Editing a Minibinder Against Caulobacter ParE

The starting design was a helical minibinder of 83 residues, modelled against the plasmid stabilization system protein ParE from an unclassified Caulobacter. All structures and effects described here came from prediction rather than measurement, and real binding may differ.

Target sequence: MTTKPQTYTVTVSALALHQLKEACAYIHAQGAPLAAQRMAARFDAAIETLERHPERGRRVAHGVHELLIVQPYLIRYRIRANVVEVVRIRHAAQRPT

Starting binder sequence: SKKSAEEYIKAMQQVAETFRKNKDKMTKSELKAIKKLYKALFKEAKSEIKEVIDDPKKQKEMLDQLEAQALFVLLEMFEEIYR

Here is the predicted structure of the unmutated complex.
């Protein structure tokens, strides 16, 4: 017996790809190549999550969600029918001290 | 063994070369498959380095080098898959 899982088509905006590359480059330049690679790997895993379960991210507006990839970085994305558009990578709000 | 780590690293280089040479002709499904293969080889290479390299300084140097190499390749693959 086979079941077809529902999957979403995920697209990633040019802005989000640029932001990923800039975040990874920054972390790498700080002398943390393992953390930089982990960022890229976590982004990849997040995309796989969005292909199957885009509702897992916190809803932040109508049809707009955020999903944590690695603190303090989140992806912000839109869900429209069977398509998920990753709009940007966002740094979580700075905590007051 | 040490030979196993070198074999995985060489396989990673071959997969990256195949990706770079053929990316314009690959479907999204094929790109995802080659990325999955690359990630699996990377995981095995790291595991072998951690297991067989006893000198902590040499181990760290090898892992840092491997992590940096894998980062660049994965970012290239992401661009091809999701652009």
């Amino acid at each position: 017996m086979t079941t077809k899982p529902q999957t979403y088509t995920v697209t990633v905006s040019a802005l989000a790809l640029h932001q990923l590359k800039e975040a990874c480059a920054y972390i790498h330049a700080q002398g943390a190549p393992l953390a930089a690679q982990r960022m890229a790997a976590r982004f990849d895993a997040a995309i796989e999550t969005l292909e199957r379960h885009p509702e897992r991210g916190r809803r932040v507006a109508h049809g707009v969600h955020e999903l944590l990839i690695v603190q303090p970085y989140l992806i912000r994305y839109r869900i429209r029918a069977n398509v998920v558009e990753v709009v940007r990578i966002r740094h979580a709000a700075q905590r007051p001290t | 063994s040490k030979k196993s780590a070198e074999e995985y690293i060489k396989a990673m280089q071959q997969v990256a070369e195949t990706f770079r040479k053929n990316k314009d002709k690959m479907t999204k499904s094929e790109l995802k498959a080659i990325k999955k293969l690359y990630k699996a080889l990377f995981k095995e290479a790291k595991s072998e380095i951690k297991e067989v390299i006893d000198d902590p300084k040499k181990q760290k140097e090898m892992l840092d080098q491997l992590e940096a190499q894998a980062l660049f390749v994965l970012l290239e693959m992401f661009e091809e898959i999701y652009r």

The binder met the target with its second and third helices. From the second, K32 formed a salt bridge with target E51, K35 and K39 paired with target D44, and F42 rested against target Q37.

The third helix ran along the target's helical face. Near one end, binder D64 touched target P33, and E67 lay against target L34 and Q37. In the middle, binder L71 sat among target C24, H28, A36 and Q37, L75 met target L20, K21 and C24, and F78 covered target L20, A40, F43 and D44. Farther along, binder E79 paired with target K21, and Y82 lay against target V12 and I47. Each mutant was made from the best design so far, the incumbent, and compared with it.

L71->M in the binder's third helix greatly strengthened predicted binding to the target. Methionine touched the same target residues as leucine had, C24, H28, A36 and Q37, so the contacts alone did not explain the gain. Both side chains are hydrophobic, but methionine is unbranched and more flexible, and it may have fitted the space between these residues more closely. This mutant became the incumbent.

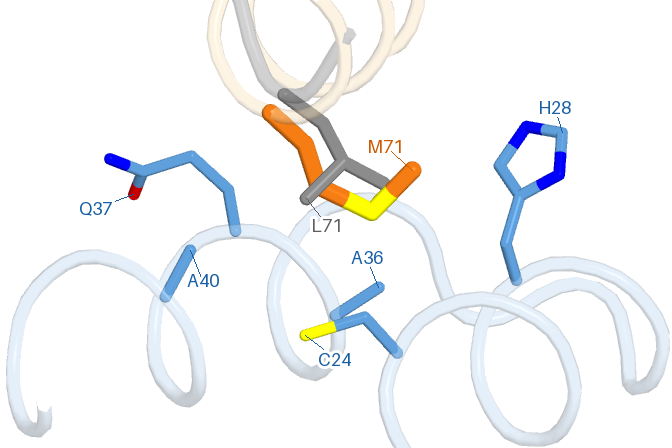
L71->M beside target C24, H28, A36, Q37 and A40, with the old side chain in gray, the new one in orange and target residues in blue. Here and below, any dashes link polar atoms that lie close in one sampled model; the text follows the consensus of the predictions, so the two can differ.

The K35->Y + R83->N mutant was predicted to engage the target far less strongly than the incumbent did. Binder K35 had formed a salt bridge with target D44, while R83, at the binder's tail, had only grazed target L17. The mutant could not be placed reliably on the target, so its new contacts were unknown. Removing positive charge next to an aspartate was a plausible cause, but the edits came together and neither could be blamed alone. Both were dropped.

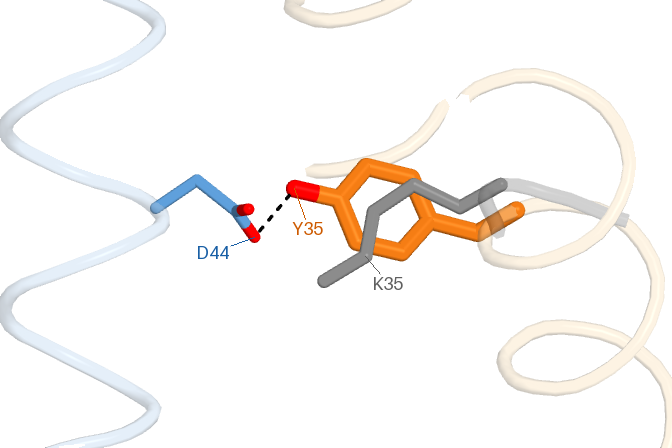
K35->Y shown with target D44.

Put simply, K28->R + L74->M made the binder stick more tightly in the model. In the second helix, K28 had held no steady contact, whereas arginine formed a hydrogen bond to the backbone of target V10, a strand residue. Its longer reach and broad guanidinium group suit such a bond. In the third helix, L74 had just brushed target Q37, whereas methionine settled against target D44. Either edit or both could have supplied the gain, and both were carried forward.

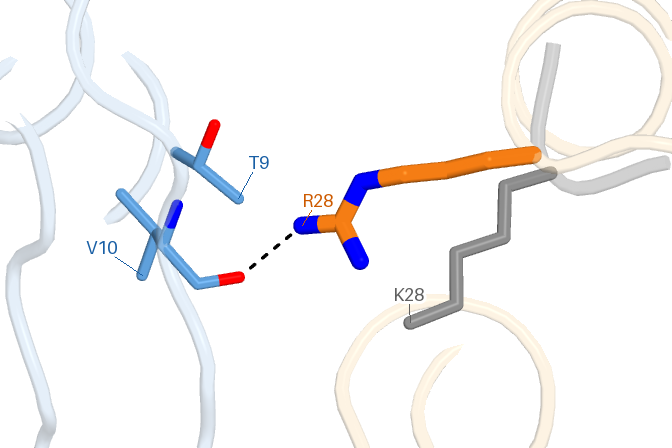
K28->R shown with target T9 and V10.

Introduced into the incumbent, M74->H produced a large loss in predicted binding. Histidine gave up the methionine's contact with target D44 and only skimmed target Q37. Other parts of the interface shifted too. Binder A68 gained contact with target H28, and binder F78 reached target V12 and L17 but left A40. Binder K35 no longer rested against target D44, and K39 lost a salt bridge with target E48. A rigid, polar ring seemed to unsettle its neighbors here, and the added contacts did not make up for it. M74 stayed.

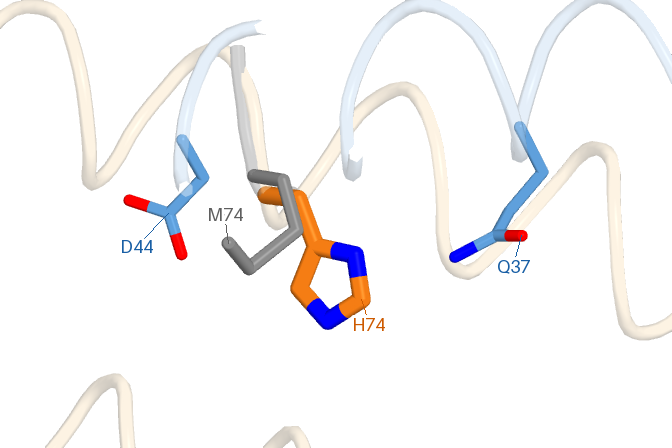
M74->H shown with target Q37 and D44.

If E79->H were made, the model suggested, binding would be badly compromised. Binder E79 had formed a salt bridge with target K21. Histidine still touched that lysine and made a hydrogen bond to it, while binder E67 lost contact with target P33. Because histidine is mostly uncharged at neutral pH, the result suggested that a hydrogen bond was a poor substitute for a charge pair at this position. The edit was discarded.

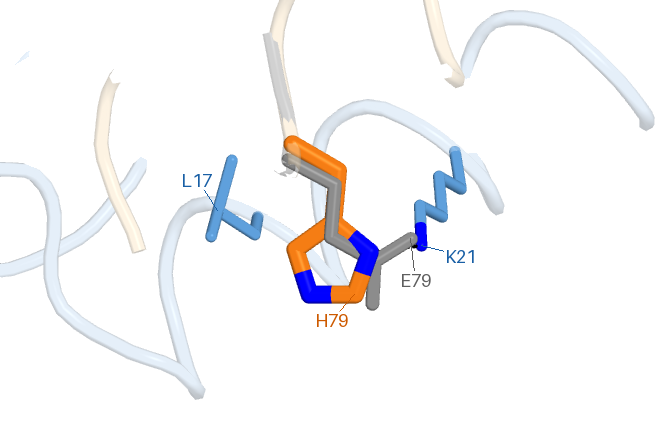
E79->H shown with target L17 and K21.

When L75->Q was introduced, the predicted complex was much weaker. Binder L75 had nestled against target L20, K21 and C24, and with glutamine no dependable binding arrangement emerged. Leucine, cysteine and the hydrocarbon stem of lysine offer a largely nonpolar surface. An amide buried there would probably give up its hydrogen bonds to water with little in return. The incumbent kept its leucine.

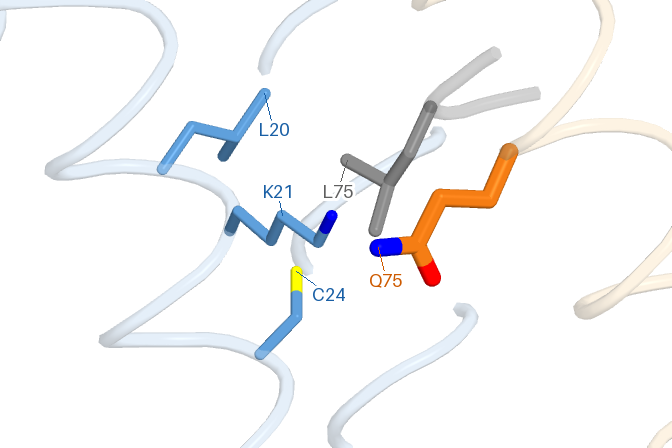
L75->Q shown with target L20, K21 and C24.

L75->H, at the same binder position, sharply weakened predicted binding. Again the model could not settle on how the mutant sat, so nothing could be said to replace leucine's contacts with target L20, K21 and C24. Histidine and glutamine differ in shape but are both polar, which pointed to polarity as the shared problem. L75 was retained.

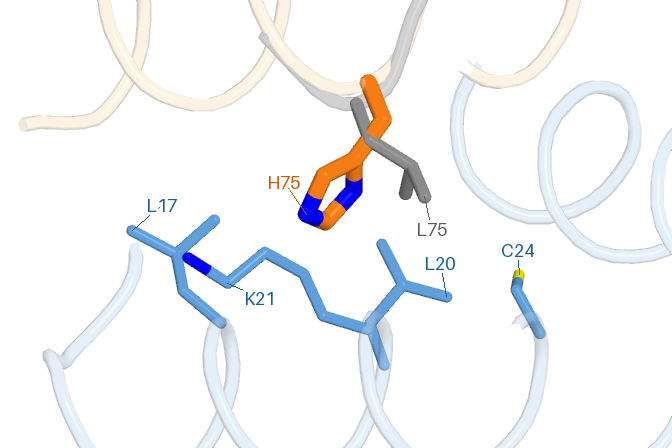
L75->H, laid onto the earlier design's pose, with target L17, L20, K21 and C24.

The M71->L mutant, which restored the starting residue, engaged the target far less strongly than the incumbent in the prediction. Leucine still touched target C24, H28, A36 and Q37, but binder M74 lost its contact with target D44. The reversal confirmed the model's preference for methionine in a changed background. It also showed that side chains with identical neighbors can fare very differently, perhaps because small differences in fit alter how the helix sits. M71 remained.

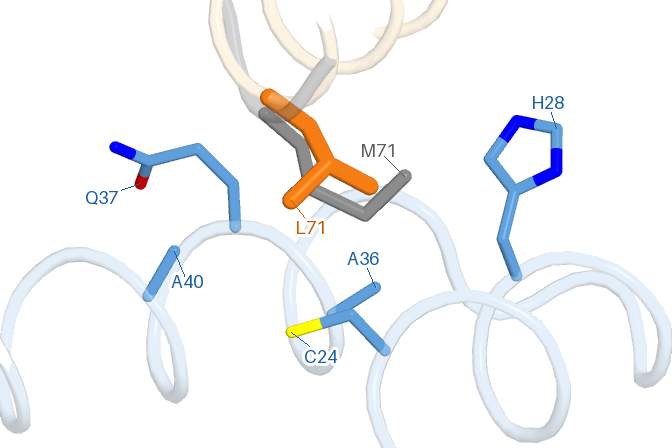
M71->L shown with target C24, H28, A36, Q37 and A40.

In short, M71->E + E79->W was expected to make the binder stick far less tightly. No trustworthy arrangement of the complex was found. One edit put a charge where methionine had fitted among target C24, H28, A36 and Q37, and the other removed the acidic partner of target K21. Either could have been damaging, and this mutant did not separate them. Neither was kept.

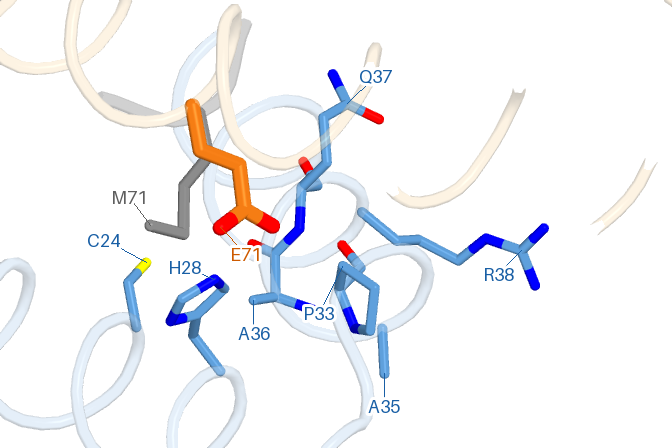
M71->E, laid onto the earlier design's pose, with target C24, H28, P33, A35, A36, Q37 and R38.

Added to the incumbent, K35->Y + R83->Q brought a large drop in computed binding. Tyrosine lay against target D44 and formed a hydrogen bond with it, in place of lysine's salt bridge. Glutamine lost the faint contacts that binder R83 had made with target V12 and L17, and binder M74 slipped away from target D44. Both mutants carrying Y35 had fared poorly, consistent with D44 preferring a positive partner. Both had also lost R83, however, so the cause remained uncertain. The incumbent was unchanged.

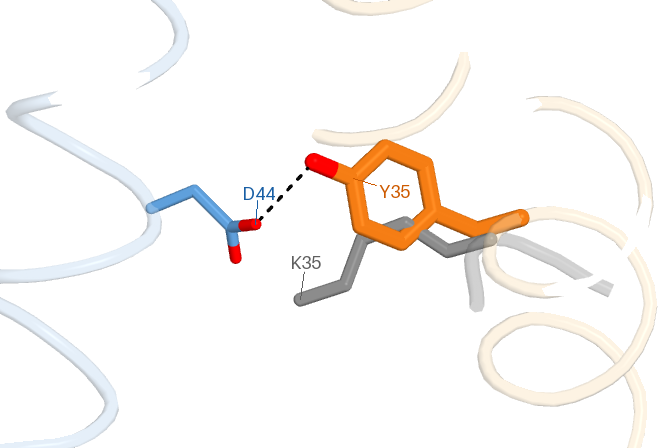
K35->Y shown with target D44.

With Y82->W, binding would probably be compromised, according to the model. In the incumbent, binder Y82 lay against target V12 and I47, and its backbone formed a hydrogen bond with the backbone of V12. Tryptophan kept those side-chain contacts and added target L17 and F43, but the backbone bond disappeared. The larger ring may have pushed the end of the helix out of position. Touching more of the target did not help, and Y82 stayed.

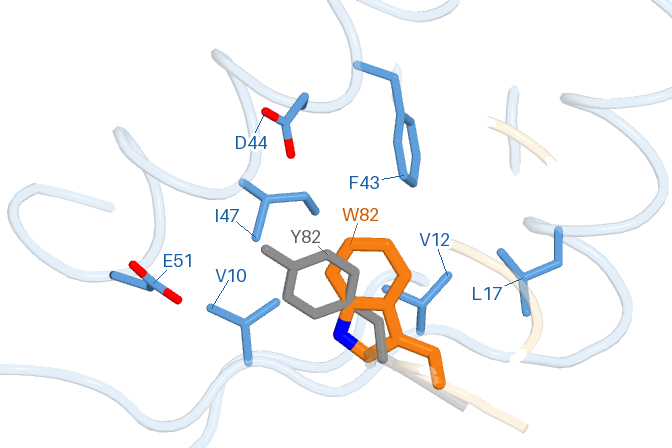
Y82->W shown with target V10, V12, L17, F43, D44, I47 and E51.

Once F78->E was introduced, the modelled complex was far weaker. Binder F78 had covered target L20, A40, F43 and D44, while the mutant had no reliable placement. Glutamate would bring a negative charge onto a mostly hydrophobic patch and close to the negative D44, so both the cost of burying it and repulsion probably counted against it. The edit was rejected.

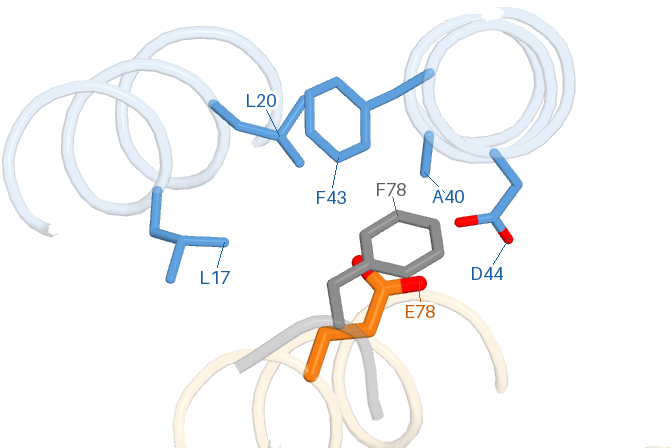
F78->E shown with target L17, L20, A40, F43 and D44.

Y82->I in the binder greatly weakened predicted binding. The model could not position this mutant with confidence, leaving no evidence that tyrosine's contacts with target V12 and I47 survived. Isoleucine is hydrophobic but shorter, and it branches close to the backbone. Together with the tryptophan result, this suggested that the site suited an aromatic ring of about tyrosine's size. Y82 was retained.

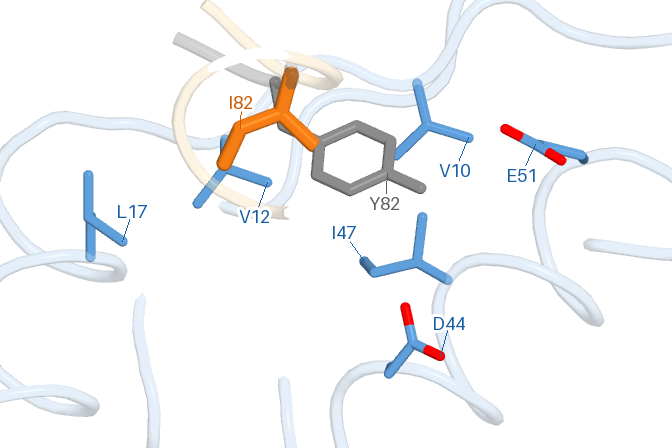
Y82->I shown with target V10, V12, L17, D44, I47 and E51.

The E67->Y mutant was computed to engage the target more strongly than the incumbent did. Binder E67, in the third helix, had lain against target P33, L34 and Q37 without forming a salt bridge. Tyrosine touched the same residues. Proline and leucine offer nothing to a negative charge but make good surfaces for an aromatic ring, which may explain the gain. This mutant became the incumbent.

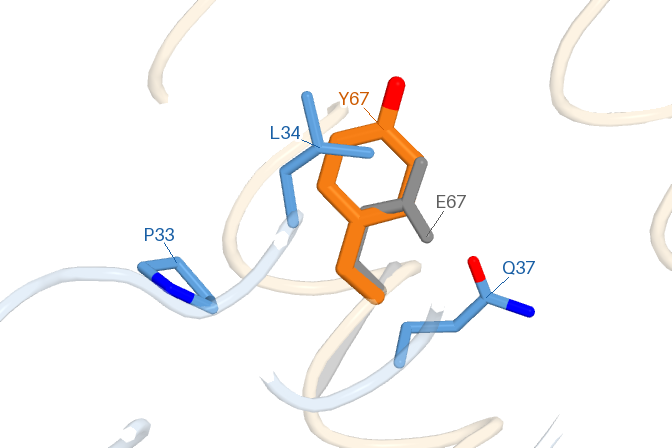
E67->Y shown with target P33, L34 and Q37.

Simply put, F42->Y + F78->I left the binder sticking about as tightly as before in the model. Binder Y42 kept phenylalanine's contact with target Q37 and added a hydrogen bond to it. Binder I78 still touched target L20, F43 and D44, but no longer A40. Meanwhile, binder L75 picked up target A40 and lost K21, and binder Y67 lost target Q37. The edits may each have been neutral, or a gain may have offset a loss. Neither was carried forward.

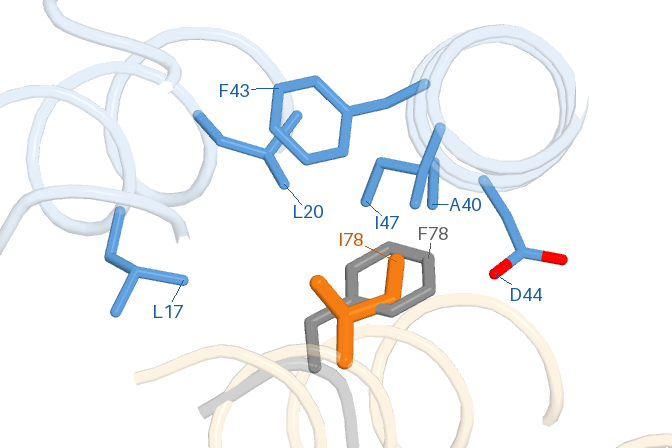
F78->I shown with target L17, L20, A40, F43, D44 and I47.

Placed in the incumbent, E79->D produced little net change in predicted binding. Aspartate is shorter than glutamate, yet it kept the salt bridge with target K21, perhaps because the flexible lysine could adjust. Set beside the histidine result, this suggested that charge mattered more than length here. With no clear gain, E79 stayed.

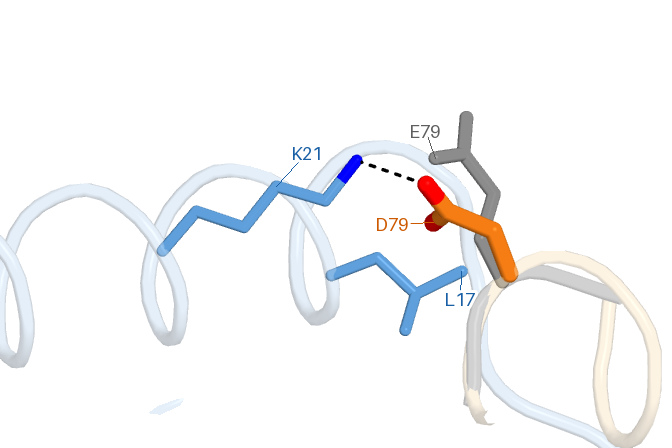
E79->D shown with target L17 and K21.

If L75->I were made, predicted binding would be largely untouched. Isoleucine kept leucine's contacts with target K21 and C24 but lost the one with L20. Unlike glutamine and histidine, it preserved the nonpolar character of the position, which apparently mattered more than exact shape. The incumbent was kept.

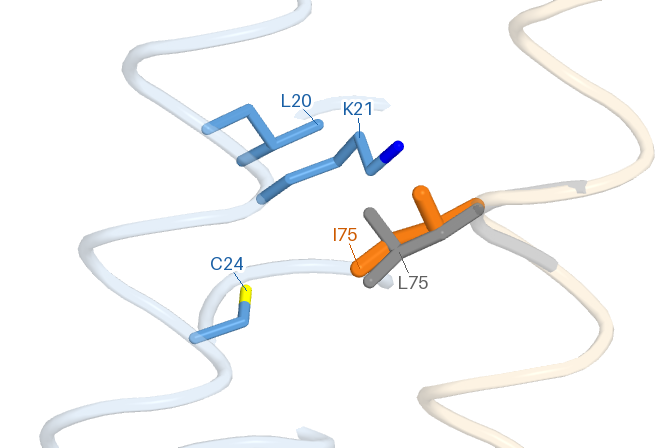
L75->I shown with target L20, K21 and C24.

The best design overall carried K28->R + E67->Y + L71->M + L74->M. It was predicted to bind far better than the starting design, and its interface was modelled with confidence.

Final binder sequence: SKKSAEEYIKAMQQVAETFRKNKDKMTRSELKAIKKLYKALFKEAKSEIKEVIDDPKKQKEMLDQLYAQAMFVMLEMFEEIYR

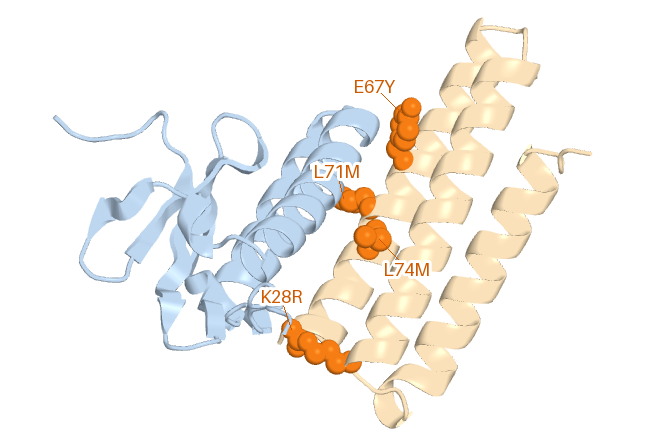
The whole final complex, with the target in pale blue, the binder in pale orange and the side chains that differ from the start as orange spheres.

For this target, the predictions favored a nonpolar stripe along the binder's third helix. That meant tyrosine at 67 against target P33 and L34, methionine at 71 beside target C24 and H28, and leucine or isoleucine at 75 against target K21 and C24. Phenylalanine suited position 78 over target L20 and F43, with isoleucine tolerated in company with Y42. Tyrosine was preferred at 82, beside target V12 and I47.

Around that stripe, the predictions favored complementary charges: an acid at binder 79 for target K21, and the lysines at binder 32, 35 and 39 facing target E51, D44 and E48, although those lysines were never tested singly. Binder R28, reaching the backbone of target V10, and M74, against target D44, were favored as a pair. The changes to avoid, by these predictions, were polar residues at 75, a negative charge at 78, histidine at 74 or 79, a return to leucine at 71, and tryptophan or isoleucine at 82. Close fit and matched chemistry appeared to count for more than touching additional target residues.